Side-chain chemistry of a minibinder against a cytochrome c domain

The site on this cytochrome c domain-containing protein from Chitinophagaceae posed a mixed chemical problem. It presented a strand edge with backbone groups available for hydrogen bonding, surrounded by methionines, prolines, tryptophans and scattered charges. A binder had to cover the nonpolar surface without leaving polar groups cut off from both water and a partner.

Target sequence: MKSKTLQITVAVLSVMATVAACSEAGSADKETKKEDISTIRKKEKDELIARGKYLVTVSGCNDCHSPKIMTPMGPIPDTTRLMSGYPSEKGIPTLSEALAKDQNWVKMSPDVTAFAGPWGMTFGANLTPDEATGIGNWTEEVFVKTIRTGKHLGQEGGRPVMPPMPWYVIAKMTDEDLSSMYQYLMSLPAISNRVPAPIPPNEIKITKQ

Starting 65-residue minibinder: GIKVLDDYIEIKFPIDGSDLDEDEVDESDEPYNMVAFWKDQDYTDEEIKGLARYVYKVYRRAFVH

Here is the predicted structure of the unmutated complex.
Amino acid sequence: MKSKTLQITVAVLSVMATVAACSEAGSADKETKKEDISTIRKKEKDELIARGKYLVTVSGCNDCHSPKIMTPMGPIPDTTRLMSGYPSEKGIPTLSEALAKDQNWVKMSPDVTAFAGPWGMTFGANLTPDEATGIGNWTEEVFVKTIRTGKHLGQEGGRPVMPPMPWYVIAKMTDEDLSSMYQYLMSLPAISNRVPAPIPPNEIKITKQ
Amino acid sequence: GIKVLDDYIEIKFPIDGSDLDEDEVDESDEPYNMVAFWKDQDYTDEEIKGLARYVYKVYRRAFVH
């Protein structure tokens, strides 16, 4: 009887301590709920960013939107400049007369961020969140519309997204996946790099040999 | 094949028909993709070979789906 009475007393104290913990959890629930909501929102954003990083990586966006470091094993993305587009410090490329004559070839910068073909010359855009030179001022809606329509800023009268950017393949992604890609891109360091505007075919600079 | 010229590098590689056709479509019967790189510096032979391997992957992803 004494051990059962003691056990009941301990259980009552444990219940009172549990009730006090519930009372503290009640106040901590309010603070924890506030922190939990903030922590939950951060966790959800981190998960979107992680999925966006995966999708950007496997879709090959770095192939054309990231400057490369040349190595004996081939070019690799410069991790200090990811998604920053054609390095503007290289200036507007010129083509030799021989290279420019061949209409059947796709011509590229060695770091695979500038392209020339029947469409003229085009440059990998700055997709970092820099406001002046990247997509920092783009809303998610603008980003998604640009991809879904192939029009600059998703506007009906906007400039077409130019070759070789395969916007029509990427446009097949779900809204969730495009949102994830946007969140990842917005999580990148902002890099100031003003990529040149597309050049019409008749305005490509040619160096005579 | 790889051809290094004074001011650009020419790379010619077959379109891989195995991604589009299981039959006798192979590299010997396909038209070639022709890509050129304008040179912005001198590159070593190893760098040029590495670039050729890299662009084969990039070209397929960007232009052949």

All structures and outcomes described here came from computation, and none was measured in the laboratory. Each variant was built on, and compared with, the best design up to that point, called the baseline.

Variant 1. Val58Ala shortened a residue of the binder's helix that rested against the target's Asp63 and Val112. The modelled interaction got weaker, and valine stayed. Alanine reached only Asp63, and binder Leu51 lost contact with target Met70. Valine's methyl groups probably filled space that alanine left empty.

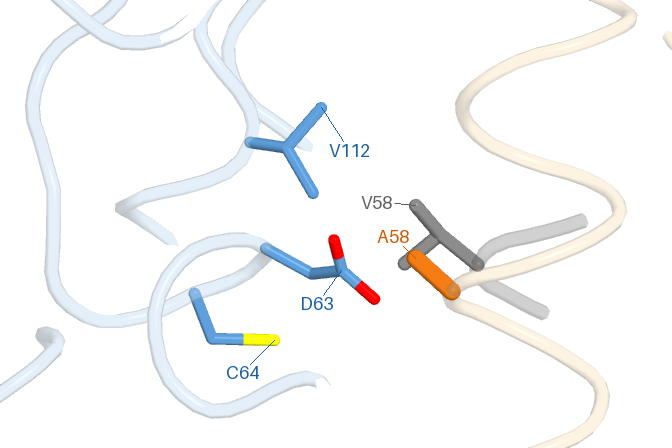
Val58Ala, with the old side chain in gray, the new one in orange, and target Asp63, Cys64 and Val112 in blue. Only one of the repeated predictions is pictured each time, with dashes for its possible hydrogen bonds; the text follows the consensus of the predictions, so the two can differ.

Variant 2. Glu47Lys reversed the charge of a helix residue that only grazed the target's Met70, Thr71 and Pro72. The swap was predicted to be severely damaging and was dropped. No reliable bound arrangement emerged, and the glutamate's light contacts with uncharged residues did not explain so large an effect.

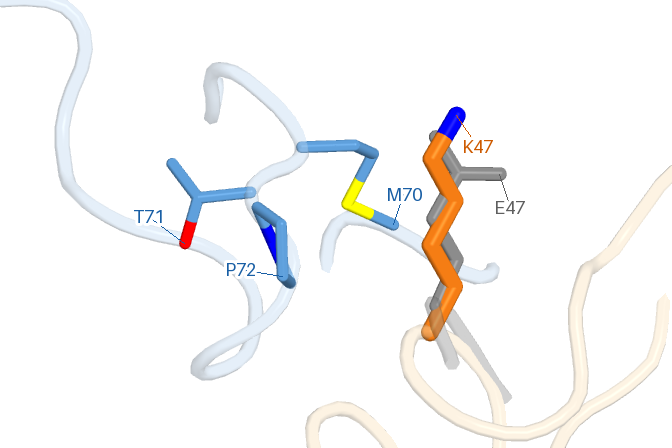
Glu47Lys beside target Met70, Thr71 and Pro72.

Variant 3. Tyr54Leu replaced a helix tyrosine that hydrogen-bonded to target Asp63 and lay against Lys68, Pro75 and Val112. It was predicted to be advantageous and became the baseline. Leucine gave up the hydrogen bond and Lys68 but touched Asp63, Pro75 and Val112. Binder Val58 now reached target Cys64 and Met108, and binder Trp38 reached Pro110, although binder Arg61 left Gly60. A smaller, still hydrophobic side chain may have let the helix settle closer.

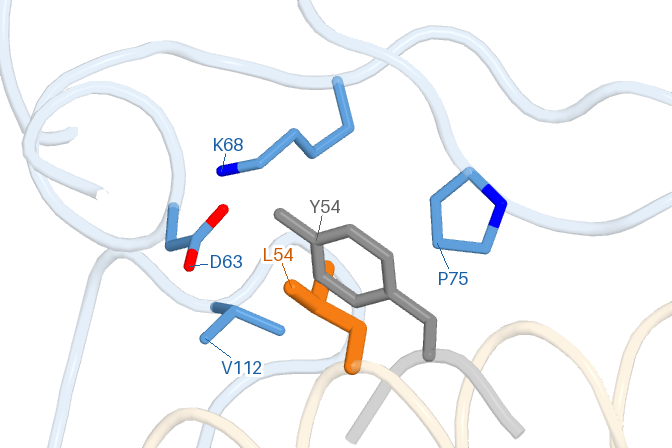
Tyr54Leu among target Asp63, Lys68, Pro75 and Val112.

Variant 4. Phe37Val altered the binder's third strand, where phenylalanine leaned on target Met108. The modelled interaction got stronger, and the swap was carried forward. Valine met target Pro110 instead, while binder Tyr8, Val35 and Trp38 gained contacts with target Ala98, Val106 and Leu99, respectively. Beta-branched residues suit strands, so valine may have seated this one better along the target's strand edge.

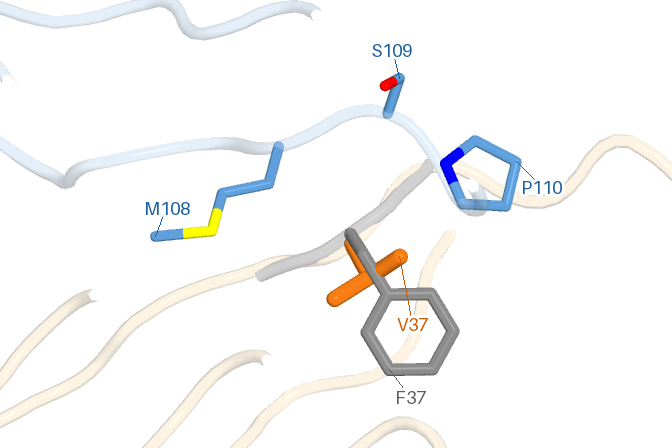
Phe37Val with target Met108, Ser109 and Pro110.

Variant 5. Tyr8Arg, Ile15Lys and Asp26Val came together. Tyr8, on the binder's second strand, touched target Ala98 and Leu99, whereas the other two sat in loops without lasting target contact. The combination was predicted to be advantageous, and all three were kept. Arg8 retained only Leu99. Binder Glu10 and Lys12 gained target Trp105, and binder Met34 gained Asn104, while binder Asp7, Trp38 and Leu51 gave up some contact. The sheet may have shifted toward Trp105, but no single swap could be credited.

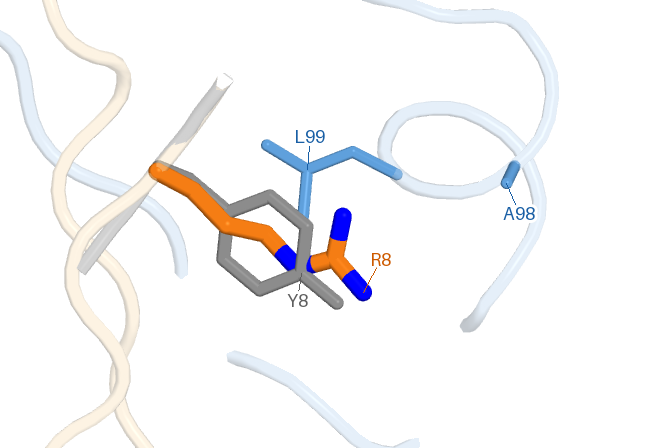
Tyr8Arg next to target Ala98 and Leu99.

Variant 6. Met34Arg changed a third-strand residue that lay against target Asn104 and Trp105 and shared a backbone hydrogen bond with Val106. The swap was predicted to be tolerated, without gain, so the baseline stood. Arginine preserved all these contacts, probably because its long aliphatic stem could stand in for methionine and the hydrogen bond needed only the main chain.

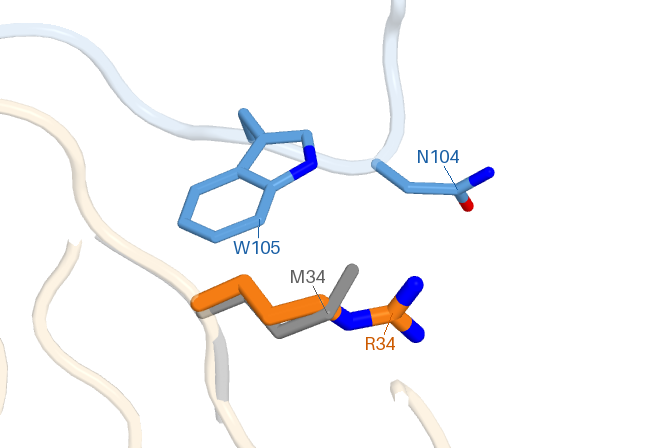
Met34Arg alongside target Asn104 and Trp105.

Variant 7. Lys57Asp put an acid in place of a helix lysine that formed a salt bridge with target Asp63. The modelled interaction was essentially unchanged, and lysine was retained. Aspartate found no stable partner, and other contacts shifted, with binder Trp38 trading target Pro110 for Phe115. The bridge may have been worth little, as is common where water competes for both charges.

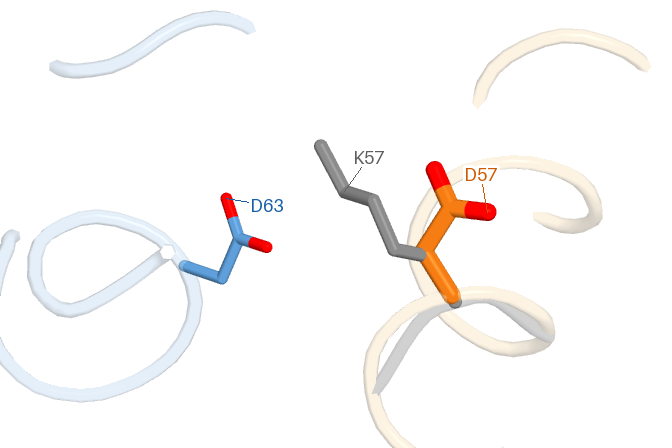
Lys57Asp and target Asp63.

Variant 8. Lys57Ala cut the same bridging lysine back to a methyl group. This too was predicted to be tolerated and was not adopted. Alanine made no persistent target contact, and binder Arg61 and His65 lost target Pro166 and Tyr168, respectively, while binder Asp7 gained contact with Ser96. Positive, negative and neutral residues had fared alike, suggesting that charge mattered little here.

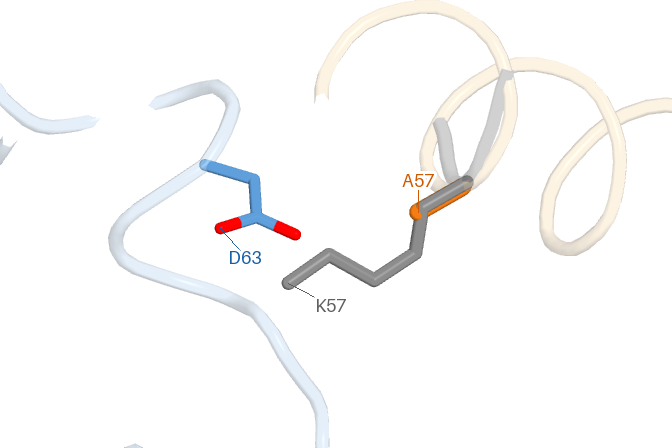
Lys57Ala and target Asp63.

Variant 9. Lys57Asp was paired with Ala62Val. In the binder's helix, Lys57 bridged to target Asp63, while Ala62 touched Pro164 and hydrogen-bonded through its backbone to Tyr168. The modelled interaction stayed about level, and neither swap was kept. The salt bridge disappeared again, and valine spanned Pro164 and Pro166 without the Tyr168 bond. Added nonpolar contact may have balanced the lost polar one.

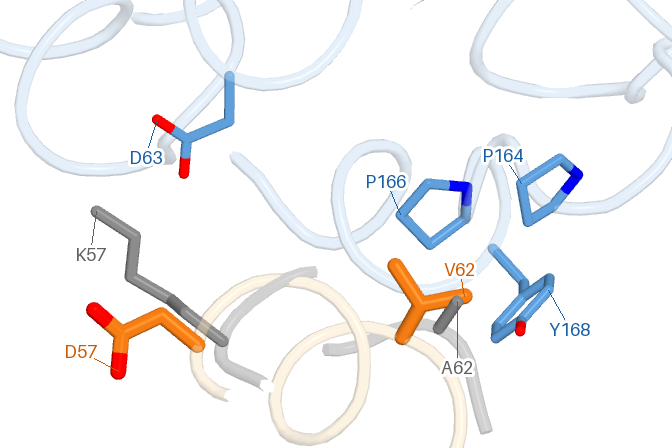
Ala62Val and Lys57Asp with target Asp63, Pro164, Pro166 and Tyr168.

Variant 10. Ala36Leu enlarged a third-strand residue that touched target Trp105 and paired its backbone with Val106 and Met108. It was predicted to be tolerated, leaving the baseline as it was. Leucine kept those interactions and added target Leu99 and Lys107, but binder Val58 lost Val112, and binder Asp7 and His65 lost hydrogen bonds. The local gain was perhaps offset elsewhere.

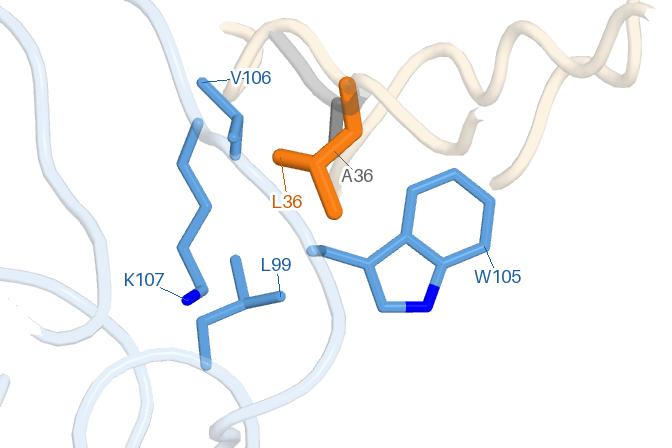
Ala36Leu amid target Leu99, Trp105, Val106 and Lys107.

Variant 11. Asp7Ala removed a loop carboxylate from a residue hydrogen-bonded to target Ser96, and Tyr56Gln replaced a helix residue with no regular target partner. The modelled interaction got stronger, and both swaps entered the baseline. Neither new residue held on to the target. Binder Lys57 made additional contact with target Asp63, and binder His65 lost its hydrogen bond to Tyr168. These changes did not account for the gain, and the swaps were not tested separately.

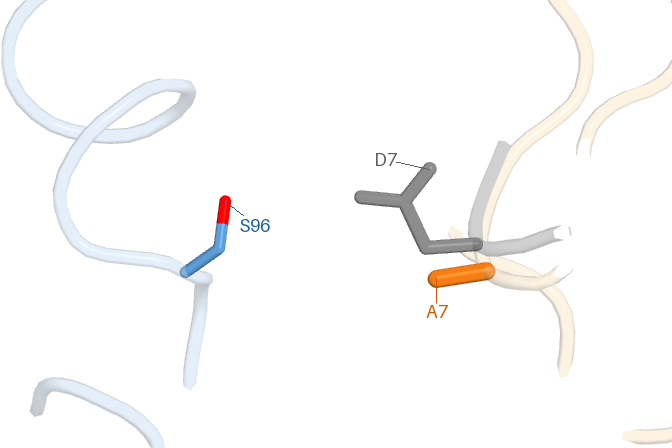
Asp7Ala near target Ser96.

Variant 12. Arg61Met neutralized a helix arginine that formed a salt bridge with target Asp63, hydrogen-bonded to the backbone of Ser59, and rested on Ser59 and Pro166. The predicted effect was neutral, so arginine stayed. Methionine lay against target Gly60 and Asp63 without those polar bonds, which may have done little more than repay the cost of removing water from arginine.

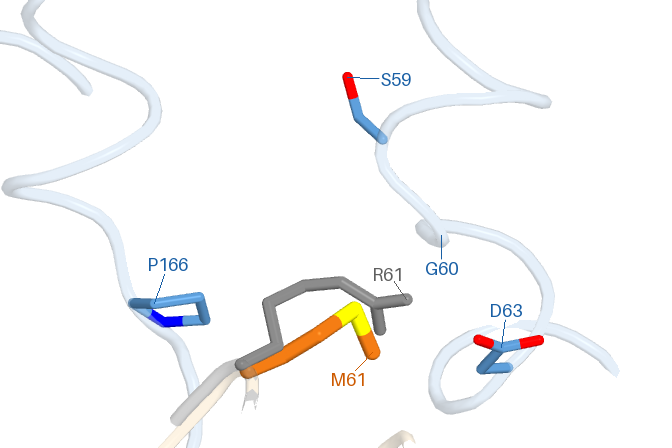
Arg61Met with target Ser59, Gly60, Asp63 and Pro166.

Variant 13. Glu10Arg, Arg53Gly and Val58Leu were combined. On the binder's second strand, Glu10 contacted target Trp105. In its helix, Arg53 brushed target Met73, and Val58 nestled among Asp63, Cys64, Met108 and Val112. The modelled interaction got much weaker, and the set was discarded. The binder could not be placed with confidence. Glycine may have destabilized the helix, leucine may have crowded a snug site, or the charge reversal may have disturbed the sheet.

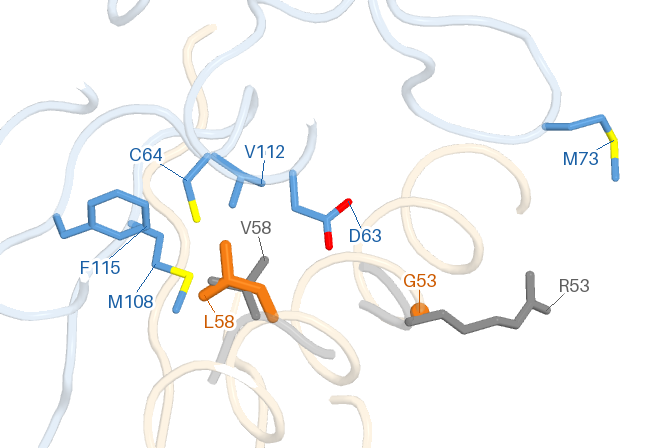
Val58Leu and Arg53Gly with target Asp63, Cys64, Met73, Met108, Val112 and Phe115.

Variant 14. Arg61Lys conserved the charge of the arginine that engaged target Ser59, Asp63 and Pro166. It was predicted to be tolerated but did not displace the baseline. Lysine kept only the hydrogen bond to the Ser59 backbone. As with methionine, the result suggested that this salt bridge was dispensable.

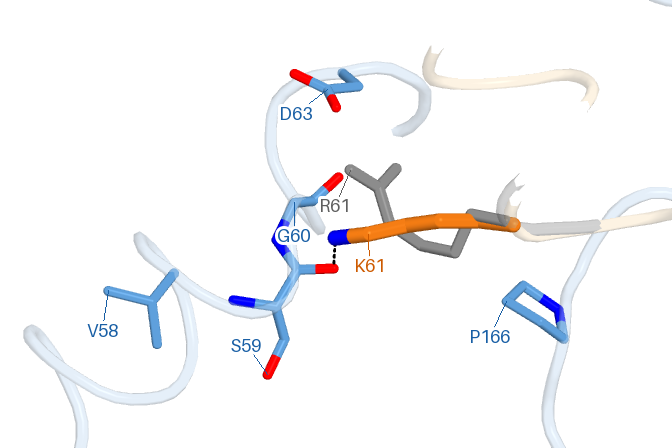
Arg61Lys beside target Ser59, Gly60, Asp63 and Pro166.

Variant 15. Ile11Lys, Val37Met and Leu54Asn changed the binder's second strand, third strand and helix, respectively. Ile11 skimmed target Trp105, Val37 met Pro110, and Leu54 touched Asp63, Pro75 and Val112. The trio was predicted to be highly damaging and was rejected. No dependable complex was available to inspect. A polar asparagine facing proline and valine was one plausible cause and the loss of beta-branched strand residues another, but they could not be separated.

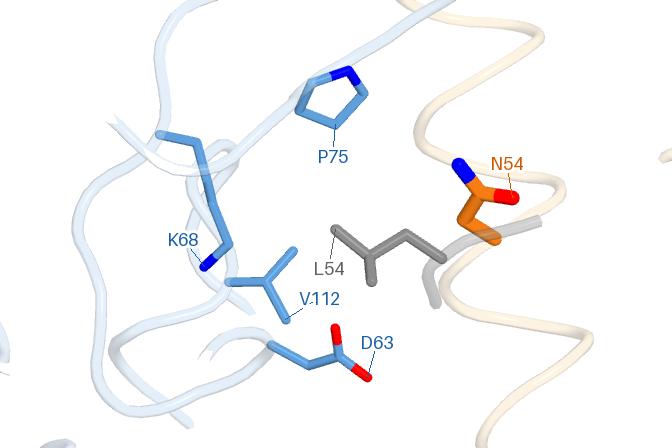
Leu54Asn superimposed on the baseline's pose, with target Asp63, Lys68, Pro75 and Val112.

The best design overall was variant 11, which carried Asp7Ala, Tyr8Arg, Ile15Lys, Asp26Val, Phe37Val, Tyr54Leu and Tyr56Gln. Its modelled interaction was far stronger than that of the start, and its interface was predicted with confidence.

Final sequence: GIKVLDARIEIKFPKDGSDLDEDEVVESDEPYNMVAVWKDQDYTDEEIKGLARLVQKVYRRAFVH

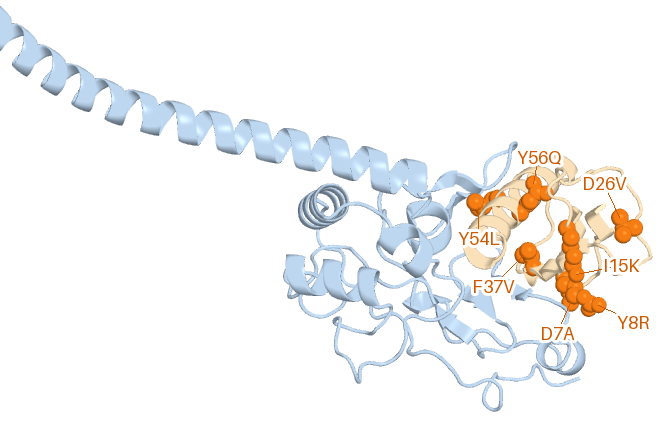
The final complex, with the target in pale blue, the binder in pale orange, and side chains that differ from the start as orange spheres.

The predictions favored a binder that paired a strand with the target and laid a helix beside it. Binder residues 34, 36 and 38 supplied backbone hydrogen bonds to target Val106 and Met108. Binder Trp38 sat among target Pro93, Leu95 and Ala114, and binder Phe63 against Trp119, Pro163 and Pro164, although neither aromatic was varied. Compact aliphatic side chains were preferred at the center: valine at binder position 37, leucine at 54 and valine at 58. Positions 34, 36, 57, 61 and 62 accepted the alternatives tried, and the salt bridges to target Asp63 appeared individually expendable.

The predictions argued against shrinking binder Val58 to alanine or turning Glu47 into lysine. They also cautioned, less firmly because the swaps came in groups, against glycine within the helix, extra bulk at 58 and a small polar residue at 54.